User: Which surface of this actinomycete thioesterase does the nanobody cover?

Target: MLPVRRRVEHSDTDAYGVVHFARYPAMQETALLDNLERLGVGLAVLAEEGLGLIVVEARTRYHAPARYPDELTLEPVVGHLGIARARIDTLIRRTTDGAELASGSLVVALTDRLTGAPRTLSPALHTVLEENRSDVRP

Starting nanobody: QVQLQESGGGLVQAGGSLRLSCKASGIIDEIYMETWYRQAPGKERELVALITKKGGTFTVDSVKGRFTISRDNVQNTVYLEMNNLKPEDTAVYYCNAVVSGSAKKYWGQGTQVTVSS

Computed backbone of the complex, before any changes:
Amino acid sequence: MLPVRRRVEHSDTDAYGVVHFARYPAMQETALLDNLERLGVGLAVLAEEGLGLIVVEARTRYHAPARYPDELTLEPVVGHLGIARARIDTLIRRTTDGAELASGSLVVALTDRLTGAPRTLSPALHTVLEENRSDVRP
Amino acid sequence: QVQLQESGGGLVQAGGSLRLSCKASGIIDEIYMETWYRQAPGKERELVALITKKGGTFTVDSVKGRFTISRDNVQNTVYLEMNNLKPEDTAVYYCNAVVSGSAKKYWGQGTQVTVSS
Repeated sequence: MLPVRRRVEHSDTDAYGVVHFARYPAMQETALLDNLERLGVGLAVLAEEGLGLIVVEARTRYHAPARYPDELTLEPVVGHLGIARARIDTLIRRTTDGAELASGSLVVALTDRLTGAPRTLSPALHTVLEENRSDVRP
Repeated sequence: QVQLQESGGGLVQAGGSLRLSCKASGIIDEIYMETWYRQAPGKERELVALITKKGGTFTVDSVKGRFTISRDNVQNTVYLEMNNLKPEDTAVYYCNAVVSGSAKKYWGQGTQVTVSS
């Protein structure tokens, strides 16, 4: 997976001038979905296959504040890959100094888009995630 | 945008071998994944094997060990090497390509594989 850049917007910040804690799961999702789209297994392709992607668990830990107008680097990796679920771990850094601001995970699964029934990971999605698993080879 | 042309199908006796080819042309730099599907008469189309741009592969259990997918990046051609063919492998075989950042899949016209007992 590739890093994703995201500028902190003023609308991300709370009354104390820092990024609100609830914004970080959305950033993790952005990093994941942007990568899936780049890799040819994005939501539109899944939908054409009758599949939906859902988040079944989200975790976030906060290490330091982010502020407007910080630029963030969102660094997703495949942390665990199973038959039905995958965990995507994302490190969020300030681009300018590399400071670790937040870290977290999303556990994702597939559903039948019409019925909502659980599905195993499609062969395409599983193969893409497997070849991008924590392997940072040149 | 992307055009796919299958070839290499035909009639073969059980236990025999064939190599299918899928030649891609057009905006091929954006292809991320190519997949072989097959459809037998009166059955739904099913996935057989896929290959990603990075060279990751998947083959369904029913043909694992008998079929191998590969790509020649110089010829822009994906191959399906089919060995130890069985009558149940009889189908029209279709090549498919997925382009990065697109919902569209591109299909070839299909090639008939017939395995006689």

Advisor: It covers a mostly helical patch with a short loop, where hydrophobic side chains lie among glutamates. All structures and binding effects here come from prediction, not laboratory measurement. Numbering is sequential along each chain, with no antibody scheme.

User: I'm tempted to drop Met33Ile, in CDR1, where methionine rests on target Ala124. Would I miss a better binder?

Advisor: Yes, keep it: predicted binding is far better, and it becomes the parent. Ile33 lies against target Gly40 instead, while binder Ala103 eases off target Ala44. A stiffer, branched hydrophobe may fit more snugly here.

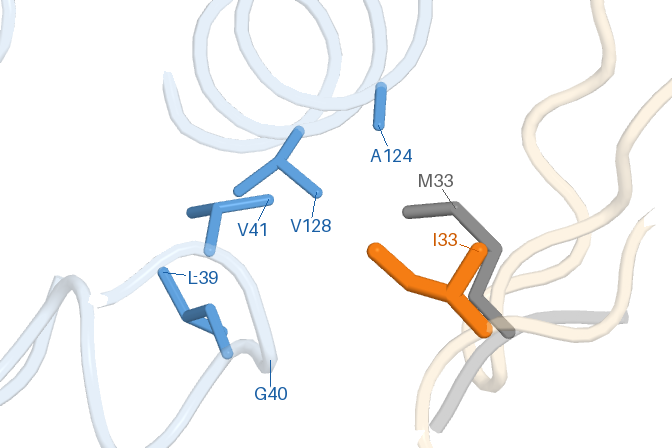
Met33Ile near target Gly40, Ala124 and Val128, with the old side chain gray, the new one orange and the target's residues blue. Here and below, any dashes link polar atoms that lie close in one sampled model; the text counts only contacts that most of the models share.

User: CDR3's Lys105 touches target Glu48 and forms a salt bridge with Glu49. After Lys105Leu, does the binder attach better?

Advisor: No, it is predicted to attach less well, so the parent stays. Leucine still touches Glu48 but cannot form the bridge; this acidic spot probably prefers a positive charge.

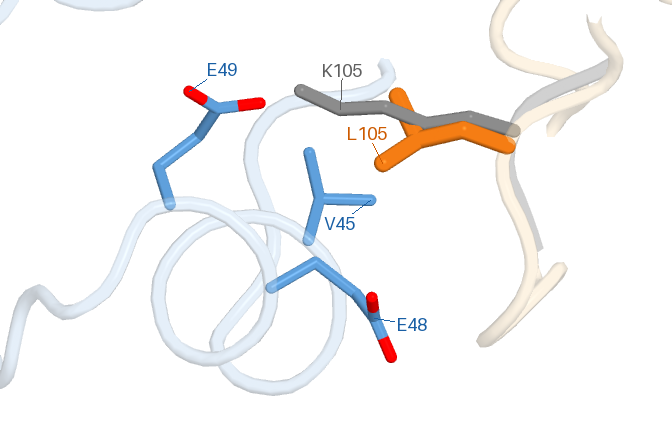
Lys105Leu beside target Val45, Glu48 and Glu49.

User: What happens with Tyr32Trp + Ile33Thr + Leu50Phe + Gly56Arg? In order, the old residues contact target Leu39; Gly40; Pro123, Ala124 and Thr127; and, by a backbone hydrogen bond, Glu131.

Advisor: Predicted binding deteriorates sharply, with no reliable placement of the binder. Three larger side chains may crowd the interface, but no single change can be blamed.

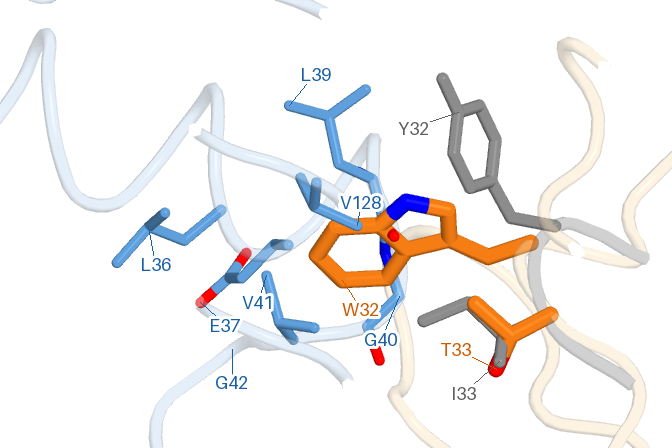
Tyr32Trp and Ile33Thr, overlaid on the parent's pose, near target Leu39, Gly40 and Val128.

User: CDR2's Lys54 leans on target Glu131 and hydrogen-bonds to Asn132, while binder Lys105 pairs with target Glu49. Does Lys54Gly + Lys105Arg improve or spoil binding?

Advisor: It tends to spoil it in the prediction. Arg105 bridges both glutamates, Glu48 and Glu49, and binder Ala103 regains target Ala44. However, Gly54 only grazes Glu131, and binder Ser100 loses its hydrogen bond to target Arg38. Those losses may outweigh the gains.

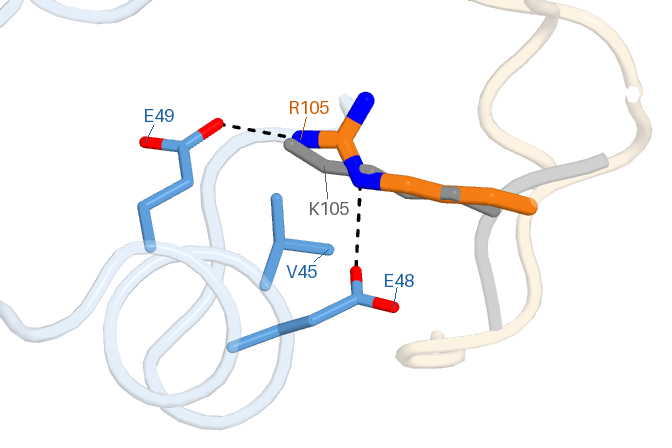
Lys105Arg beside target Glu48 and Glu49.

User: Is Lys54Thr + Ala103Pro worth synthesizing for tighter binding? Lys54 holds target Glu131 and Asn132; CDR3's Ala103 brushes target Ala44, Val45 and Glu48.

Advisor: No, it is predicted to bind far worse and has no dependable pose. Threonine may lack lysine's reach, or proline may distort the loop.

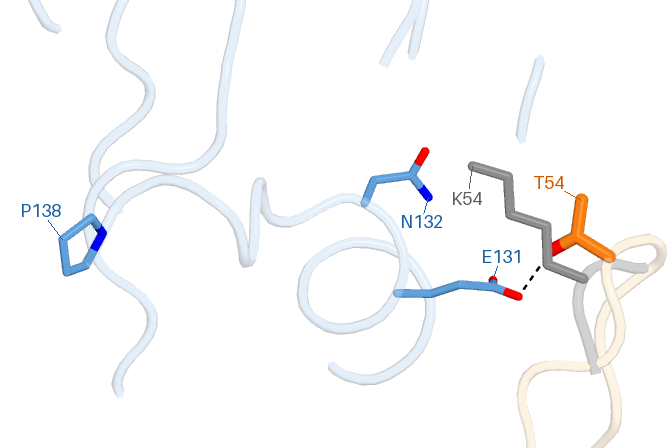
Lys54Thr near target Glu131 and Asn132.

User: Briefly: Val98Phe, where CDR3's valine sits against target Gly40, and binding?

Advisor: It greatly impairs predicted binding, leaving the pose uncertain. Packing against glycine means approaching the backbone closely, probably with no room for a ring.

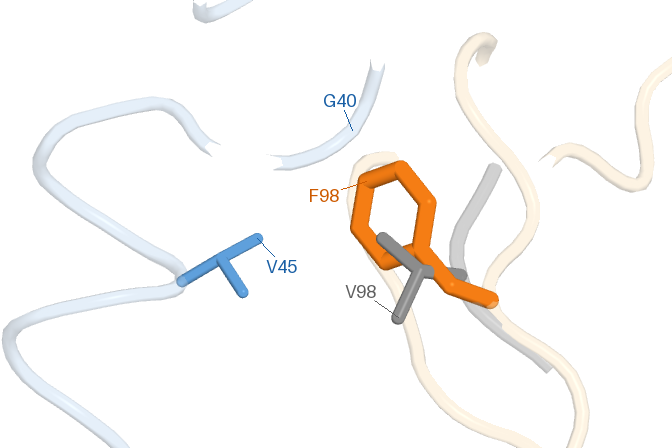
Val98Phe near target Gly40 and Val45.

User: CDR3's Ser100 touches target Arg38 and hydrogen-bonds to its backbone. Would I miss a better binder by skipping Ser100Asp?

Advisor: No, drop it; predicted binding declines steeply. Asp100 loses the bond and only skims target Glu37, though binder Ala103 returns to target Ala44. Repulsion from Glu37 is a plausible cause.

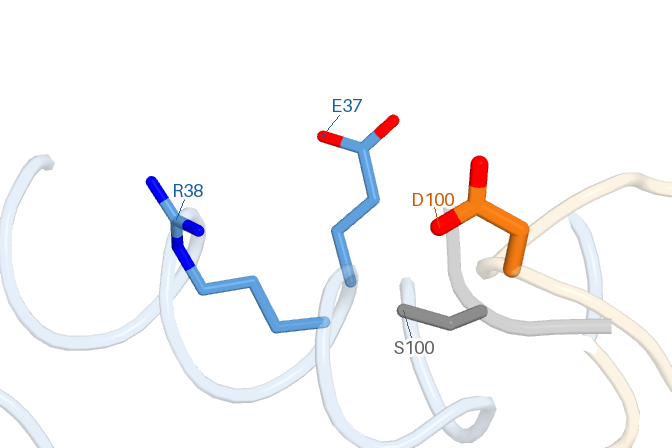
Ser100Asp beside target Glu37 and Arg38.

User: And does the binder attach better with Ser100Gly, at that same contact with target Arg38?

Advisor: No, about as before in the prediction, and the parent stays. Glycine lightly touches target Glu37, Arg38 and Gly40. The serine's bond thus seems dispensable, suggesting that aspartate's charge or bulk is the trouble.

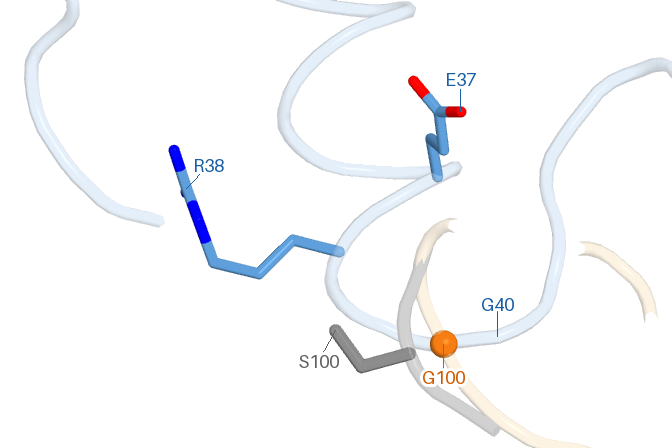
Ser100Gly beside target Glu37, Arg38 and Gly40.

User: What happens with Ile33Lys + Gly55Arg + Gly101Gln + Ala103Trp? Ile33 meets target Gly40, Gly55 grazes target Glu131, Gly101 bonds backbone to backbone with target Glu37, and Ala103 brushes target Ala44, Val45 and Glu48.

Advisor: Computed binding falls heavily, and no convincing complex forms. Burying a charge at 33 or adding bulk elsewhere could each be responsible.

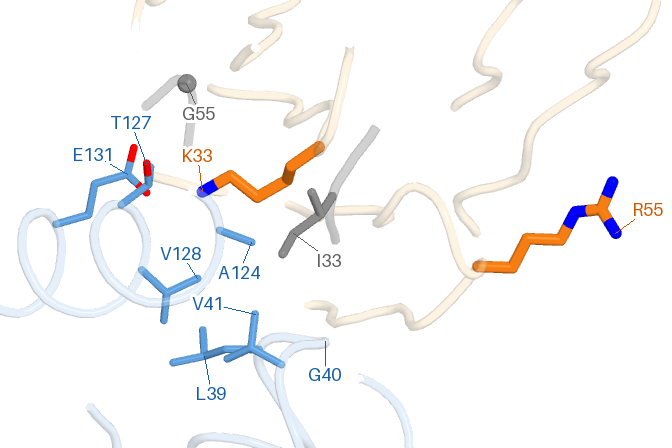
Ile33Lys and Gly55Arg near target Gly40, Val128 and Glu131.

User: Does Gly56Ser + Ala103Gly help or hurt? CDR2's Gly56 hydrogen-bonds to target Glu131 through its backbone, and Ala103 has those faint contacts around target Val45.

Advisor: It helps in the prediction, giving the new parent. Ser56 both hydrogen-bonds to Glu131 and nestles against it, binder Tyr32 gains a bond to the same glutamate, and Gly103 just brushes Val45. Hydroxyls suit a carboxylate, though either change could supply the gain.

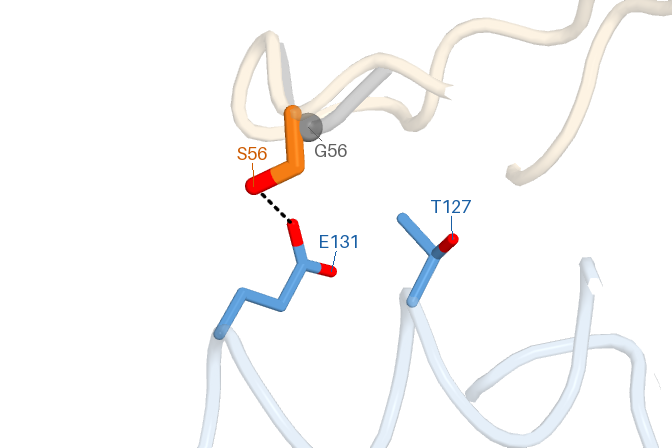
Gly56Ser beside target Thr127 and Glu131.

User: Is Tyr32Thr + Thr52Ser + Phe58Leu + Ser100Lys worth making? Tyr32 and Thr52 hydrogen-bond to target Glu131, Tyr32 also touches target Leu39, Phe58 covers target Pro123, and Ser100 bonds to target Arg38's backbone.

Advisor: No, expect far worse binding, with no trustworthy pose. Three smaller side chains may loosen the packing while lysine adds charge near Arg38, but their effects cannot be separated.

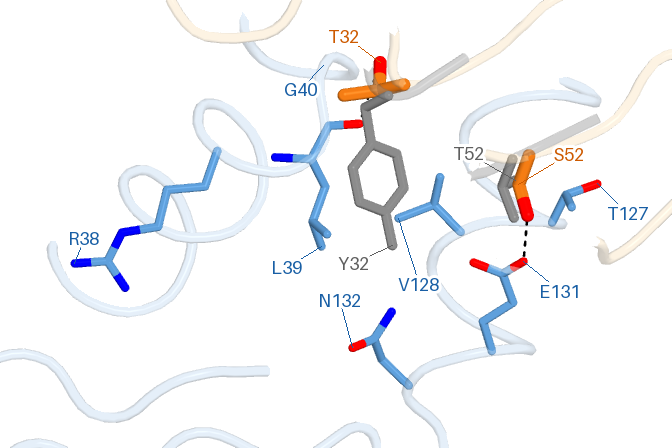
Tyr32Thr and Thr52Ser near target Leu39, Val128 and Glu131.

User: Briefly: Ile33Val + Gly103Ser? Ile33 now rests on target Val128, and Gly103 skims target Val45.

Advisor: It strongly impairs predicted binding. Val33 makes only glancing contact with target Leu39, Gly40 and Val128, as Ser103 does with target Ala44 and Val45. Valine may underfill the site, although such small contact differences hardly explain so large a drop.

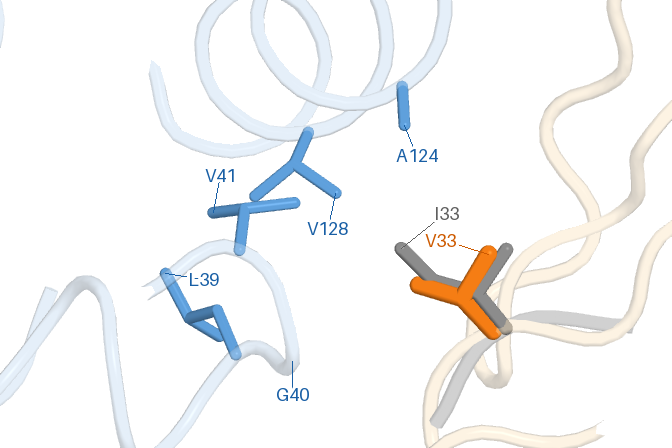
Ile33Val near target Leu39, Gly40 and Val128.

User: Would I lose anything by dropping Tyr32Gln + Phe58Tyr + Val99Leu + Gly101Arg? In order, the old residues contact target Leu39 and Glu131; Pro123; Gly40, faintly; and Glu37's backbone.

Advisor: Yes, keep it; it is predicted to bind better and becomes the parent. Arg101 retains the backbone bond and adds a salt bridge and a hydrogen bond to target Asp34, despite lying against the like-charged Arg38. Gln32 gives up Glu131 and lies along target Arg38, Leu39 and Gly40. Tyr58 and Leu99 keep their predecessors' contacts, while binder Ile33 loosens from target Val128. The new charge pair is an appealing explanation, but it is not isolated.

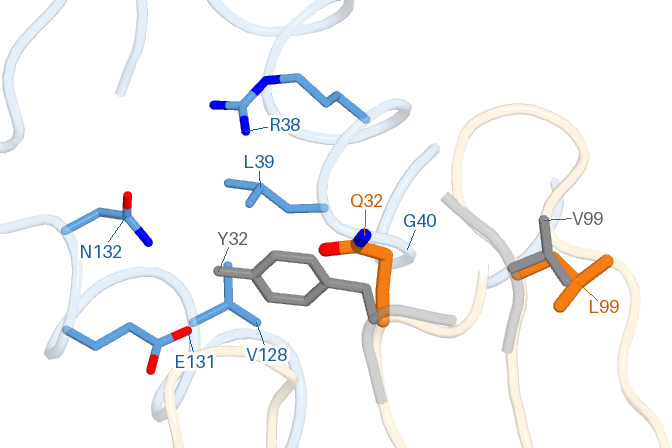
Tyr32Gln and Val99Leu near target Arg38, Leu39 and Gly40.

User: Does the binder attach better after Ile33Arg + Ser56Pro + Tyr58His + Lys105Gln? Ile33 lightly touches the target around Gly40 and Val128, Ser56 bonds to target Glu131, Tyr58 covers target Pro123, and Lys105 bridges target Glu48 and Glu49.

Advisor: No, it is predicted to attach far less well, without a settled pose. Proline cannot donate a hydrogen bond, glutamine lacks the charge, and arginine faces hydrophobic neighbors; any of these might contribute.

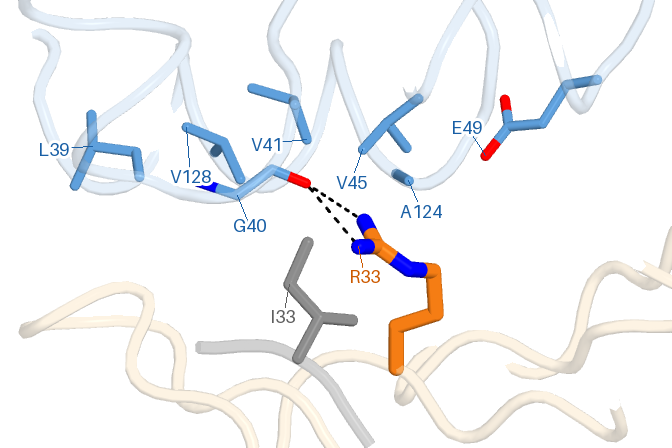
Ile33Arg near target Leu39, Gly40 and Val128.

User: What happens with Glu30Ser + Ser56Gly + Tyr58Phe + Leu99Ile? CDR1's Glu30 has no lasting contact, Ser56 bonds to target Glu131, Tyr58 lies on target Pro123, and Leu99 grazes target Gly40.

Advisor: Predicted binding stays about level, so the parent remains. Gly56 bonds to Glu131 through its backbone, the other three behave like their predecessors, and binder Arg101 gains contact with target Glu37. Neither hydroxyl, at 56 or 58, seems essential here.

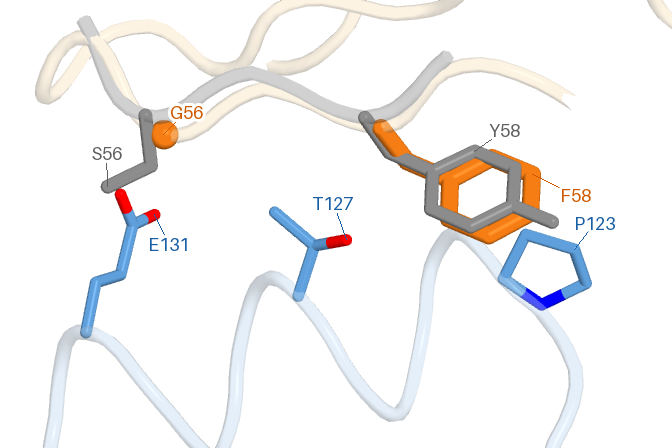
Ser56Gly and Tyr58Phe beside target Pro123, Thr127 and Glu131.

User: Which design is best overall?

Advisor: The one carrying Tyr32Gln + Met33Ile + Gly56Ser + Phe58Tyr + Val99Leu + Gly101Arg + Ala103Gly. It has a confidently modelled interface and is predicted to bind far better than the start.

Final nanobody: QVQLQESGGGLVQAGGSLRLSCKASGIIDEIQIETWYRQAPGKERELVALITKKGSTYTVDSVKGRFTISRDNVQNTVYLEMNNLKPEDTAVYYCNAVLSRSGKKYWGQGTQVTVSS

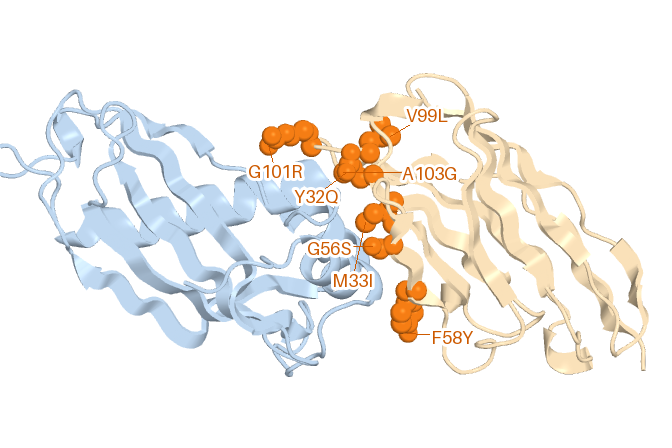
The whole final complex, with the target pale blue, the binder pale orange and side chains that differ from the start as orange spheres.

User: What does this target want from a binder?

Advisor: The predictions favor compact hydrophobes near target Gly40: isoleucine at binder position 33 and valine at 98, with Gln32 alongside. Binder Leu47, Leu50 and an aromatic ring at 58 cover the area around target Pro123.

The target's polar sites take complementary partners: binder Thr52, Lys54 and serine or glycine at 56 around Glu131 and Asn132, Arg101 toward Asp34, and Lys105 toward Glu48 and Glu49. Position 100 does best small and neutral, and the best design has glycine at 103.

The clearest things to avoid are phenylalanine at 98, aspartate at 100 and losing the positive charge at 105. Polar or smaller residues at 33 and replacements for Lys54 also fare poorly in the predictions, though they appear only alongside other changes.